Student: The target is a type III toxin-antitoxin system ToxN/AbiQ family toxin from Clostridia.

Target sequence: MKIAFYNVDLDYIDYLKKFESAHRGFTRVPNVQYRSGNNKFFYGTVLNIQRIDYFVPISSKQHNREDDIQIKPKNDKYCKEYATLRFVYMLPIPHQCITMLNISEISNNIQKERVRKEFAYCWKFKT

Starting minibinder: DDDDFDDIRSFFKDVSDIIDSSKNKFEAIKRMKELVKEYKKKGKNPKLAVKIFLNIAFWLLFQ

Computed backbone of the complex, before any changes:
């Protein structure tokens, strides 16, 4: 499985929400759509358990919690606009429900450069 | 921080080892609870280890 950013099938996300809610009465499965209509992407795979791969959602919101990882530029510790790598919300996702995000095909150049920097930061987890 | 990545990576490796060496998911979950106690004592982010464990345990139980 290539280490990459991925888009996830929305029907699968809804299935996981319903599954967890049925067993627990609530869900921690994240919302993957922004109000703008754009989707959150996932970093993975970060863990394989019995042939099931786990993927970590990336939020464009600044979640300043101690149990999140802030994706900030190395040379700007005071950056106020950063994405968040949310390991606590990682999900088991079957391979038929993911599609690799092709960063080079992002049409908005500002967004493309931001996503490239976020990927370079997340890549440190592999090493 | 880079230290957080090291802690998570180490935790994931230990989790994988527990699952691979356990006879069933219930034994694995018991052993992971003990692992979380070790990370709470030594780790920089004890809440992260607890929350990751609870997430893994839920999905493991309902596979």
């Amino acid at each position: 499985m290539k280490i990459a950013f991925y888009n996830v099938d929305l029907d699968y996300i809804d299935y996981l929400k319903k599954f967890e809610s049925a067993h627990r009465g609530f869900t921690r499965v994240p919302n993957v759509q922004y109000r703008s209509g754009n989707n959150k992407f996932f970093y993975g795979t970060v863990l394989n358990i019995q042939r099931i791969d786990y993927f970590v959602p990336i939020s464009s919101k600044q979640h300043n919690r101690e149990d999140d990882i802030q994706i900030k530029p190395k040379n700007d510790k005071y950056c106020k606009e950063y994405a968040t790598l949310r390991f606590v919300y990682m999900l088991p996702i079957p391979h038929q429900c993911i599609t690799m995000l092709n960063i080079s095909e992002i049409s908005n150049n500002i967004q493309k450069e931001r996503v490239r920097k976020e990927f370079a930061y997340c890549w440190k987890f592999k090493t | 921080d880079d230290d957080d990545f090291d802690d998570i990576r180490s935790f994931f490796k230990d989790v994988s080892d527990i699952i691979d060496s356990s006879k069933n998911k219930f034994e694995a979950i018991k052993r992971m609870k003990e692992l979380v106690k070790e990370y709470k004592k030594k780790g920089k982010n004890p809440k992260l280890a607890v929350k990751i464990f609870l997430n893994i345990a839920f999905w493991l139980l309902f596979q």

Tutor: All structures and effects on binding here are computed predictions, not measurements.

Student: The first candidate puts valine in place of binder Ile56, which touches target Leu47, Ile49 and Met90, and leucine in place of Trp59, which sits among target Leu16, Phe19, Val29, Tyr54, Leu91 and Pro92. What happens?

Tutor: It is predicted to bind far more weakly, and no reliable complex emerges. Shrinking both helix 3 residues may leave a hydrophobic surface underfilled. The start remains the working design.

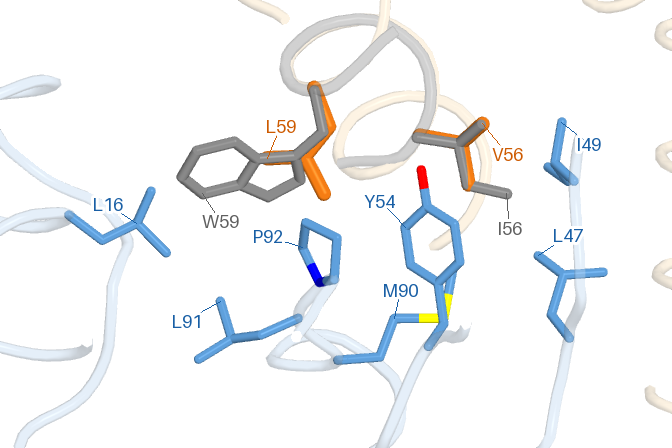
Leucine in place of Trp59 and valine in place of Ile56, old side chains gray and new orange, with target residues including Leu47, Tyr54 and Pro92 in blue. Each close-up shows one of several predicted models, with close polar atoms joined by dashes; a bond that most other predictions lack is treated as absent in the text.

Student: What about tryptophan in place of Arg9, which hydrogen-bonds from helix 1 to the backbone of target Lys124 and Phe125, plus tyrosine in place of Phe62, which lies against target Phe19 and His23?

Tutor: These replacements are predicted to impair binding greatly. Tyr62 keeps both neighbours, while Trp9 reaches target Tyr43 and Val46 but bonds only to Phe125. Binder Asp2 also loses its salt bridge to target Lys124, so a looser hold there may contribute.

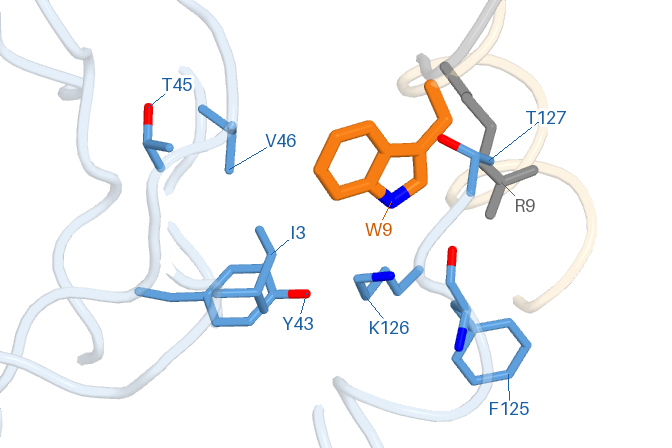
Tryptophan in place of Arg9, with target Tyr43, Val46 and Phe125.

Student: Next is alanine in place of Pro46, which has no stable target contact, with arginine in place of Trp59 in its hydrophobic pocket.

Tutor: This candidate is predicted to bind much more weakly and cannot be placed with confidence. Burying a charge among nonpolar side chains is a plausible cause, though the alanine's effect is not separated.

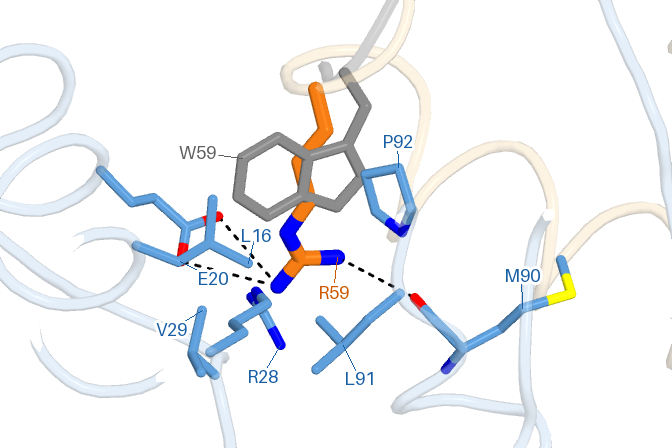
Arginine in place of Trp59, with target Leu16, Val29 and Pro92.

Student: And leucine in place of Phe12, with valine in place of Ile52? The phenylalanine meets target Val46, Leu47, Phe87, Met90 and Phe125, and the isoleucine meets target Phe87 and Val88.

Tutor: Predicted binding is about the same, so the working design stays. Leu12 gives up target Leu47 and Phe125, while Val52 adds Met90. The patch seems to tolerate this smaller hydrophobic pair.

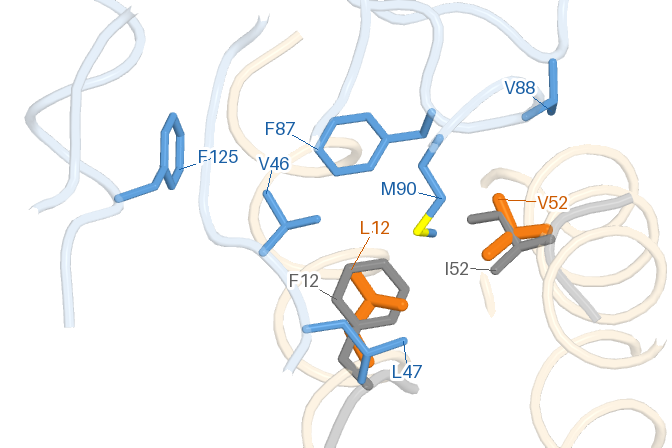
Leucine in place of Phe12 and valine in place of Ile52, with target Val46, Phe87 and Met90.

Student: Suppose we have glutamine in place of Asp2, the salt-bridge partner of target Lys124, and glutamate in place of Phe62, beside target Phe19 and His23.

Tutor: That is predicted to impair binding. Glu62 keeps both neighbours and hydrogen-bonds to His23, but Gln2 has no lasting contact. Either the lost ion pair or a charge beside target Phe19 could be responsible.

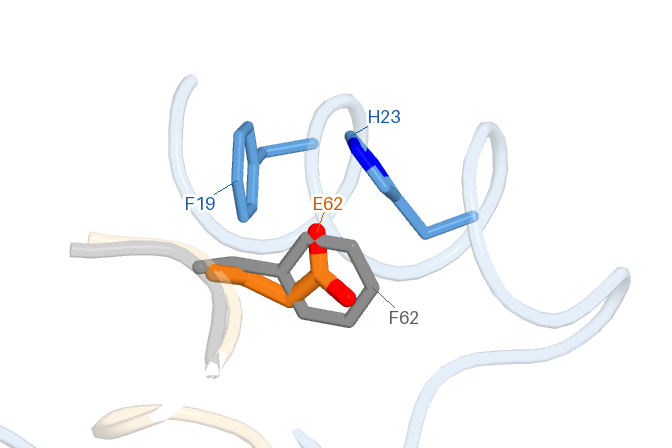
Glutamate in place of Phe62, with target Phe19 and His23.

Student: How about valine in place of Ile19, which touches target Ile49 and Gln50, and tyrosine in place of Trp59 in the hydrophobic pocket?

Tutor: The candidate is predicted to bind more tightly, and both replacements enter the working design. Val19 keeps the same partners. Tyr59 covers less of the pocket, but retains target Leu16 and Pro92 and hydrogen-bonds to Glu20. A ring with a polar tip may suit this site, although the valine could share the credit.

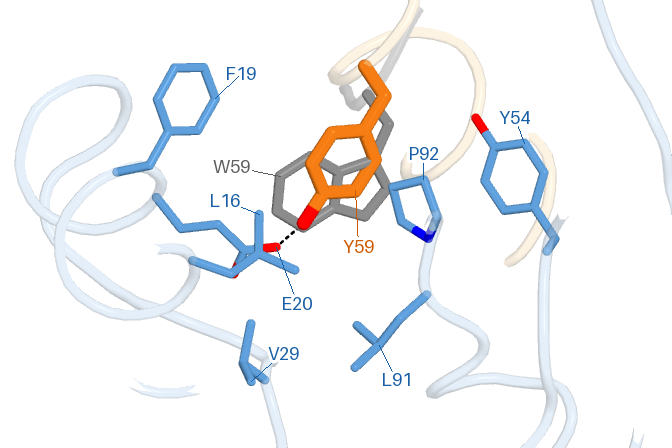
Tyrosine in place of Trp59, with target Leu16, Glu20 and Pro92.

Student: Leucine in place of Phe12 returns, on the patch around target Phe87, now with threonine in place of Phe62, against target Phe19 and His23. How does that fare?

Tutor: Together they are predicted to improve binding, and both are carried forward. Leu12 touches target Val46, Phe87, Met90 and Phe125, and Thr62 keeps both neighbours. Neither site appears to need a ring, but the contacts do not explain the gain.

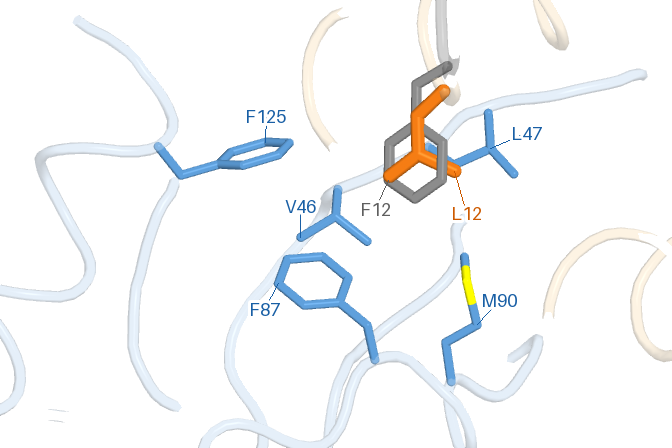
Leucine in place of Phe12, with target Val46, Phe87, Met90 and Phe125.

Student: What of proline in place of Asp6, which lacks a regular target partner, and glutamine in place of Asn55, which hydrogen-bonds to the backbone of target Met90?

Tutor: It is predicted to bind more weakly than the working design. Gln55 bonds to target Arg24 instead. The longer side chain may not fit the backbone site, and proline may disturb helix 1.

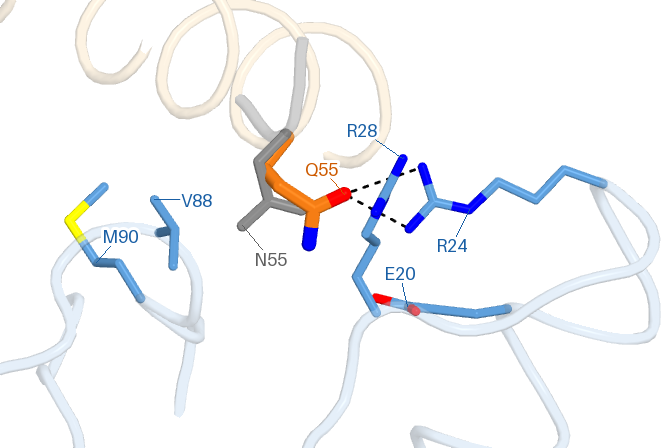
Glutamine in place of Asn55, with target Arg24 and Met90.

Student: Then comes valine in place of Leu60, which only grazes target Ile49 and Gln50, and valine in place of Gln63, which hydrogen-bonds to that Gln50.

Tutor: The pair is predicted to impair binding. Val60 remains marginal, and Val63 makes no persistent contact. Losing the hydrogen bond probably matters, since valine's side chain cannot form one.

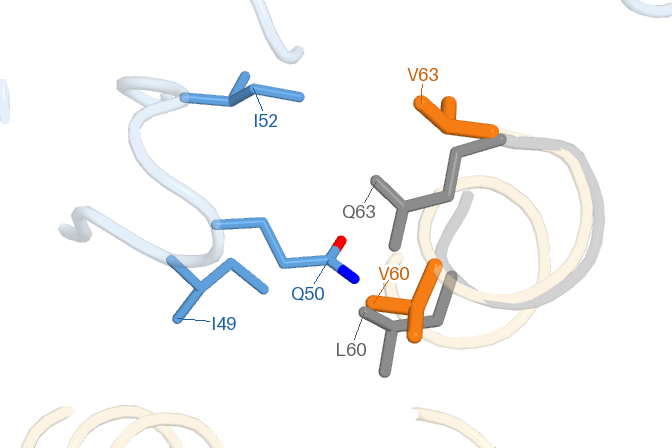
Valines in place of Leu60 and Gln63, with target Ile49 and Gln50.

Student: And leucine in place of Ile8, which rests on target Phe87, with phenylalanine in place of the lightly engaged Leu60?

Tutor: That candidate is predicted to bind far more weakly. Leu8 still meets target Phe87 and Phe60 settles against target Ile49, while binder Asp4 and Arg9 lose hydrogen bonds to target Tyr121 and Lys124. Helix 1 may shift, but the local contacts hardly explain so large an effect.

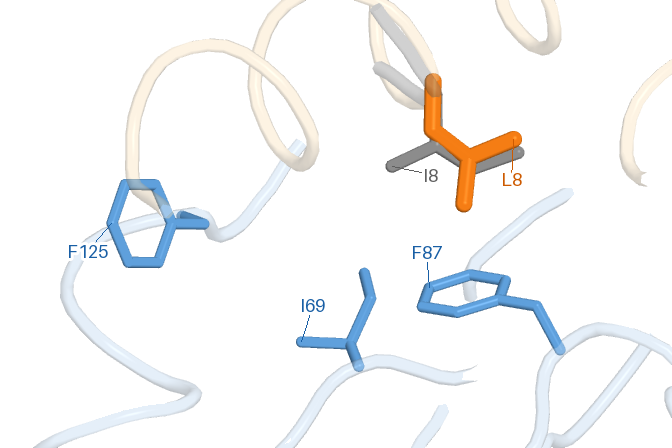
Leucine in place of Ile8, with target Ile69, Phe87 and Phe125.

Student: Consider valine in place of Asp4, which bonds to target Tyr121, and isoleucine in place of Tyr59, which bonds to target Glu20 and touches Pro92.

Tutor: They are predicted to impair binding severely, leaving no dependable arrangement of the complex. Neither new side chain can hydrogen-bond. With the leucine and arginine results, this suggests position 59 prefers a ring, though each came with another replacement.

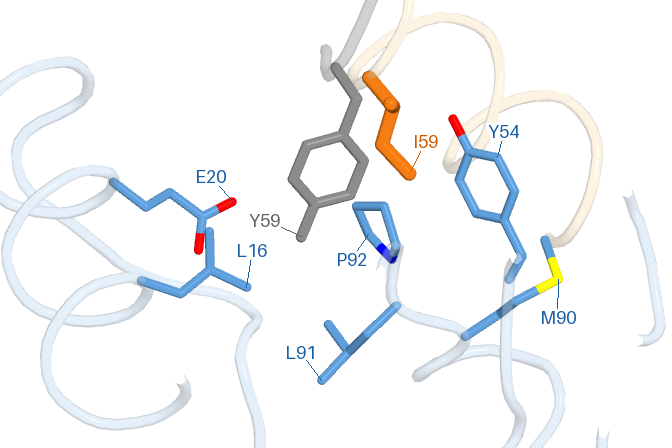
Isoleucine in place of Tyr59, with target Glu20 and Pro92.

Student: What about tyrosine in place of Lys47, now just brushing target Glu66 and Asp67, and valine in place of Ile52, now against target Met90?

Tutor: This one is predicted to bind more weakly. Tyr47 leans on target Glu66, and Val52 trades Met90 for Phe87. That valine was tolerated in an earlier pairing, so the tyrosine or the changed surroundings may be the cause.

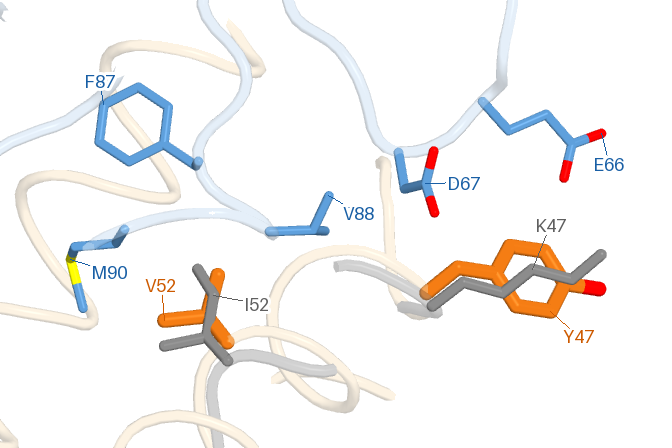
Valine in place of Ile52 and tyrosine in place of Lys47, with target Glu66, Phe87 and Met90.

Student: Next is histidine in place of Arg9, which holds the backbone of target Lys124 and Phe125, and glutamine in place of Leu60, at the fringe of target Ile49 and Gln50.

Tutor: The combination is predicted to impair binding greatly. His9 turns to target Tyr43, and Gln60 stays peripheral. Like tryptophan, histidine seems unable to reproduce both backbone bonds of the long, flexible arginine.

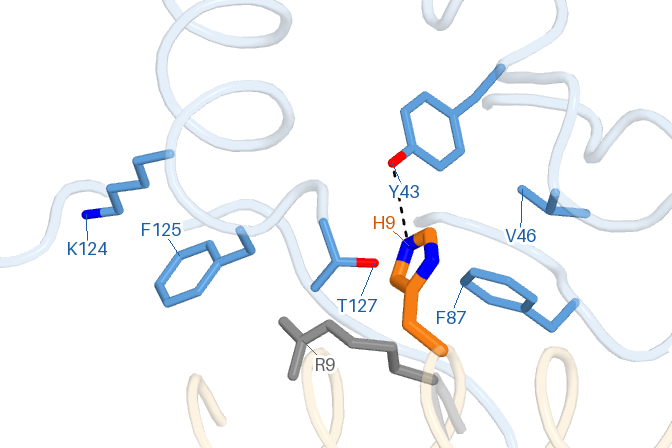
Histidine in place of Arg9, with target Tyr43, Lys124 and Phe125.

Student: And valine in place of Ile56, which touches target Leu47, with tryptophan back in place of Tyr59, the partner of target Glu20?

Tutor: It is predicted to bind much more weakly. Trp59 regains most of its pocket contacts but lacks the Glu20 bond, and Val56 scarcely reaches the target. Both candidates with Val56 fare badly, hinting that isoleucine's extra carbon matters, though neither isolates it.

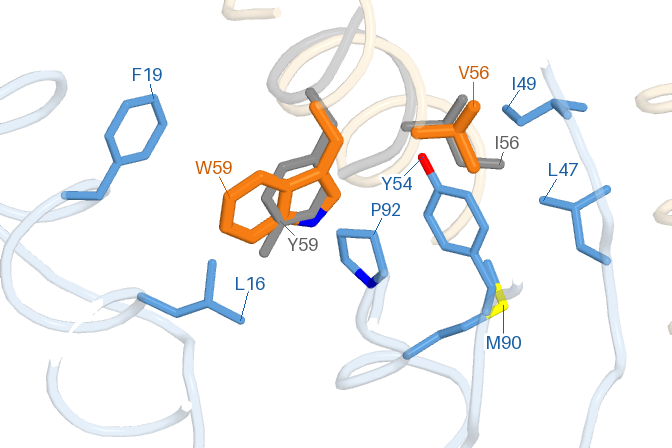
Tryptophan in place of Tyr59 and valine in place of Ile56, with target Leu16, Leu47 and Pro92.

Student: How does leucine in place of Ile52, on target Met90, fare with tryptophan in place of Phe58, which contacts target Phe19, Glu20, His23 and Arg24?

Tutor: These are predicted to impair binding. Leu52 adds target Phe87, while Trp58 loses His23. The larger ring may fit less well, but helix 1 contacts change too, so the cause is uncertain.

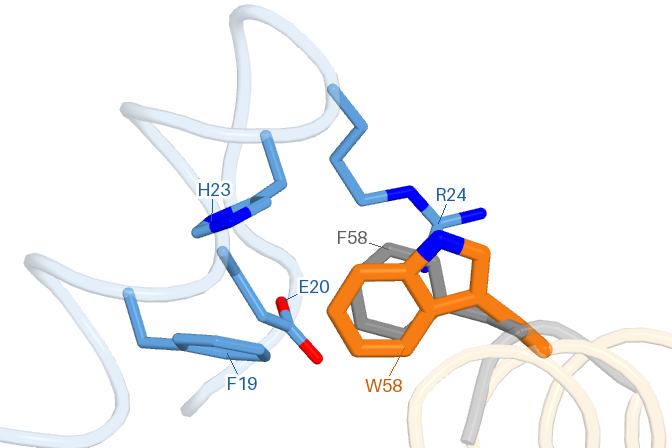
Tryptophan in place of Phe58, with target Phe19, Glu20, His23 and Arg24.

Student: What about aspartate in place of Leu48, which touches target Asp67, Phe87 and Val88, and arginine in place of Ile52, beside target Met90?

Tutor: The candidate is predicted to bind far more weakly, with no trustworthy bound structure. Two charges probably suit this largely nonpolar patch poorly, and target Asp67 may repel the aspartate.

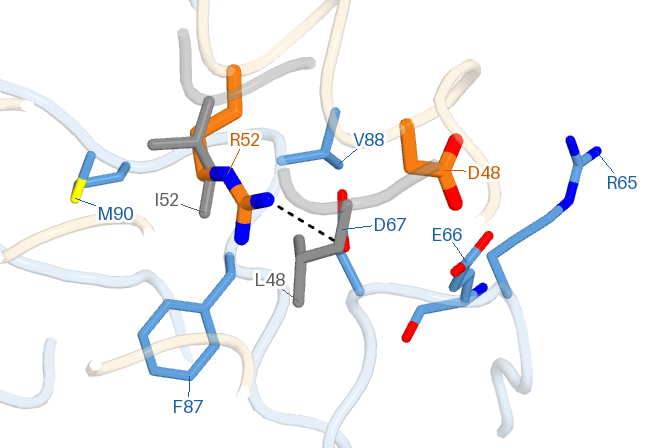
Arginine in place of Ile52 and aspartate in place of Leu48, with target Asp67, Phe87 and Met90.

Student: And isoleucine in place of Phe5, which nestles among target Ile69, Leu85, Phe87, Tyr121, Lys124 and Phe125, with lysine in place of Asp17, which has no consistent target contact?

Tutor: That is predicted to impair binding. Ile5 keeps only target Lys124 and Phe125, and Lys17 finds no partner. Isoleucine is probably too short to fill the ring's space.

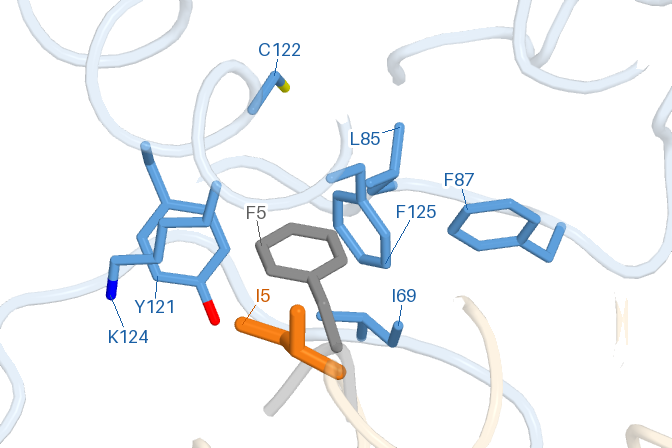
Isoleucine in place of Phe5, with target Ile69, Leu85, Tyr121 and Phe125.

Student: Which design comes out best overall?

Tutor: The working design with Leu12, Val19, Tyr59 and Thr62, which is predicted to bind more tightly than the start and has a confidently modelled interface.

Final sequence: DDDDFDDIRSFLKDVSDIVDSSKNKFEAIKRMKELVKEYKKKGKNPKLAVKIFLNIAFYLLTQ

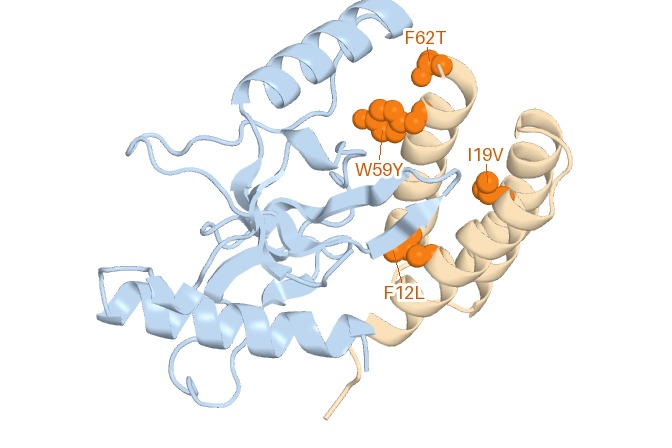
The final complex, with the target pale blue, the binder pale orange and side chains that differ from the start as orange spheres.

Student: So what does this target want from a binder?

Tutor: Replacements came in pairs, so individual preferences are inferences. On binder helix 1, the predictions favor Phe5's ring near target Tyr121, Arg9 bonding to the target backbone, and modest hydrophobic side chains at 12 and 19.

On helix 3, they favor nonpolar Leu48, Ile52 and Ile56 across target Phe87, Met90 and Leu47, with Phe58 and Thr62 beside target Phe19 and His23. Binder Asn55, Tyr59 and Gln63 supply hydrogen bonds to target Met90, Glu20 and Gln50, respectively.

They disfavor charges at binder positions 48 and 52, smaller residues at 5 or 56, a nonaromatic residue at 59, and giving up hydrogen bonds to the target backbone.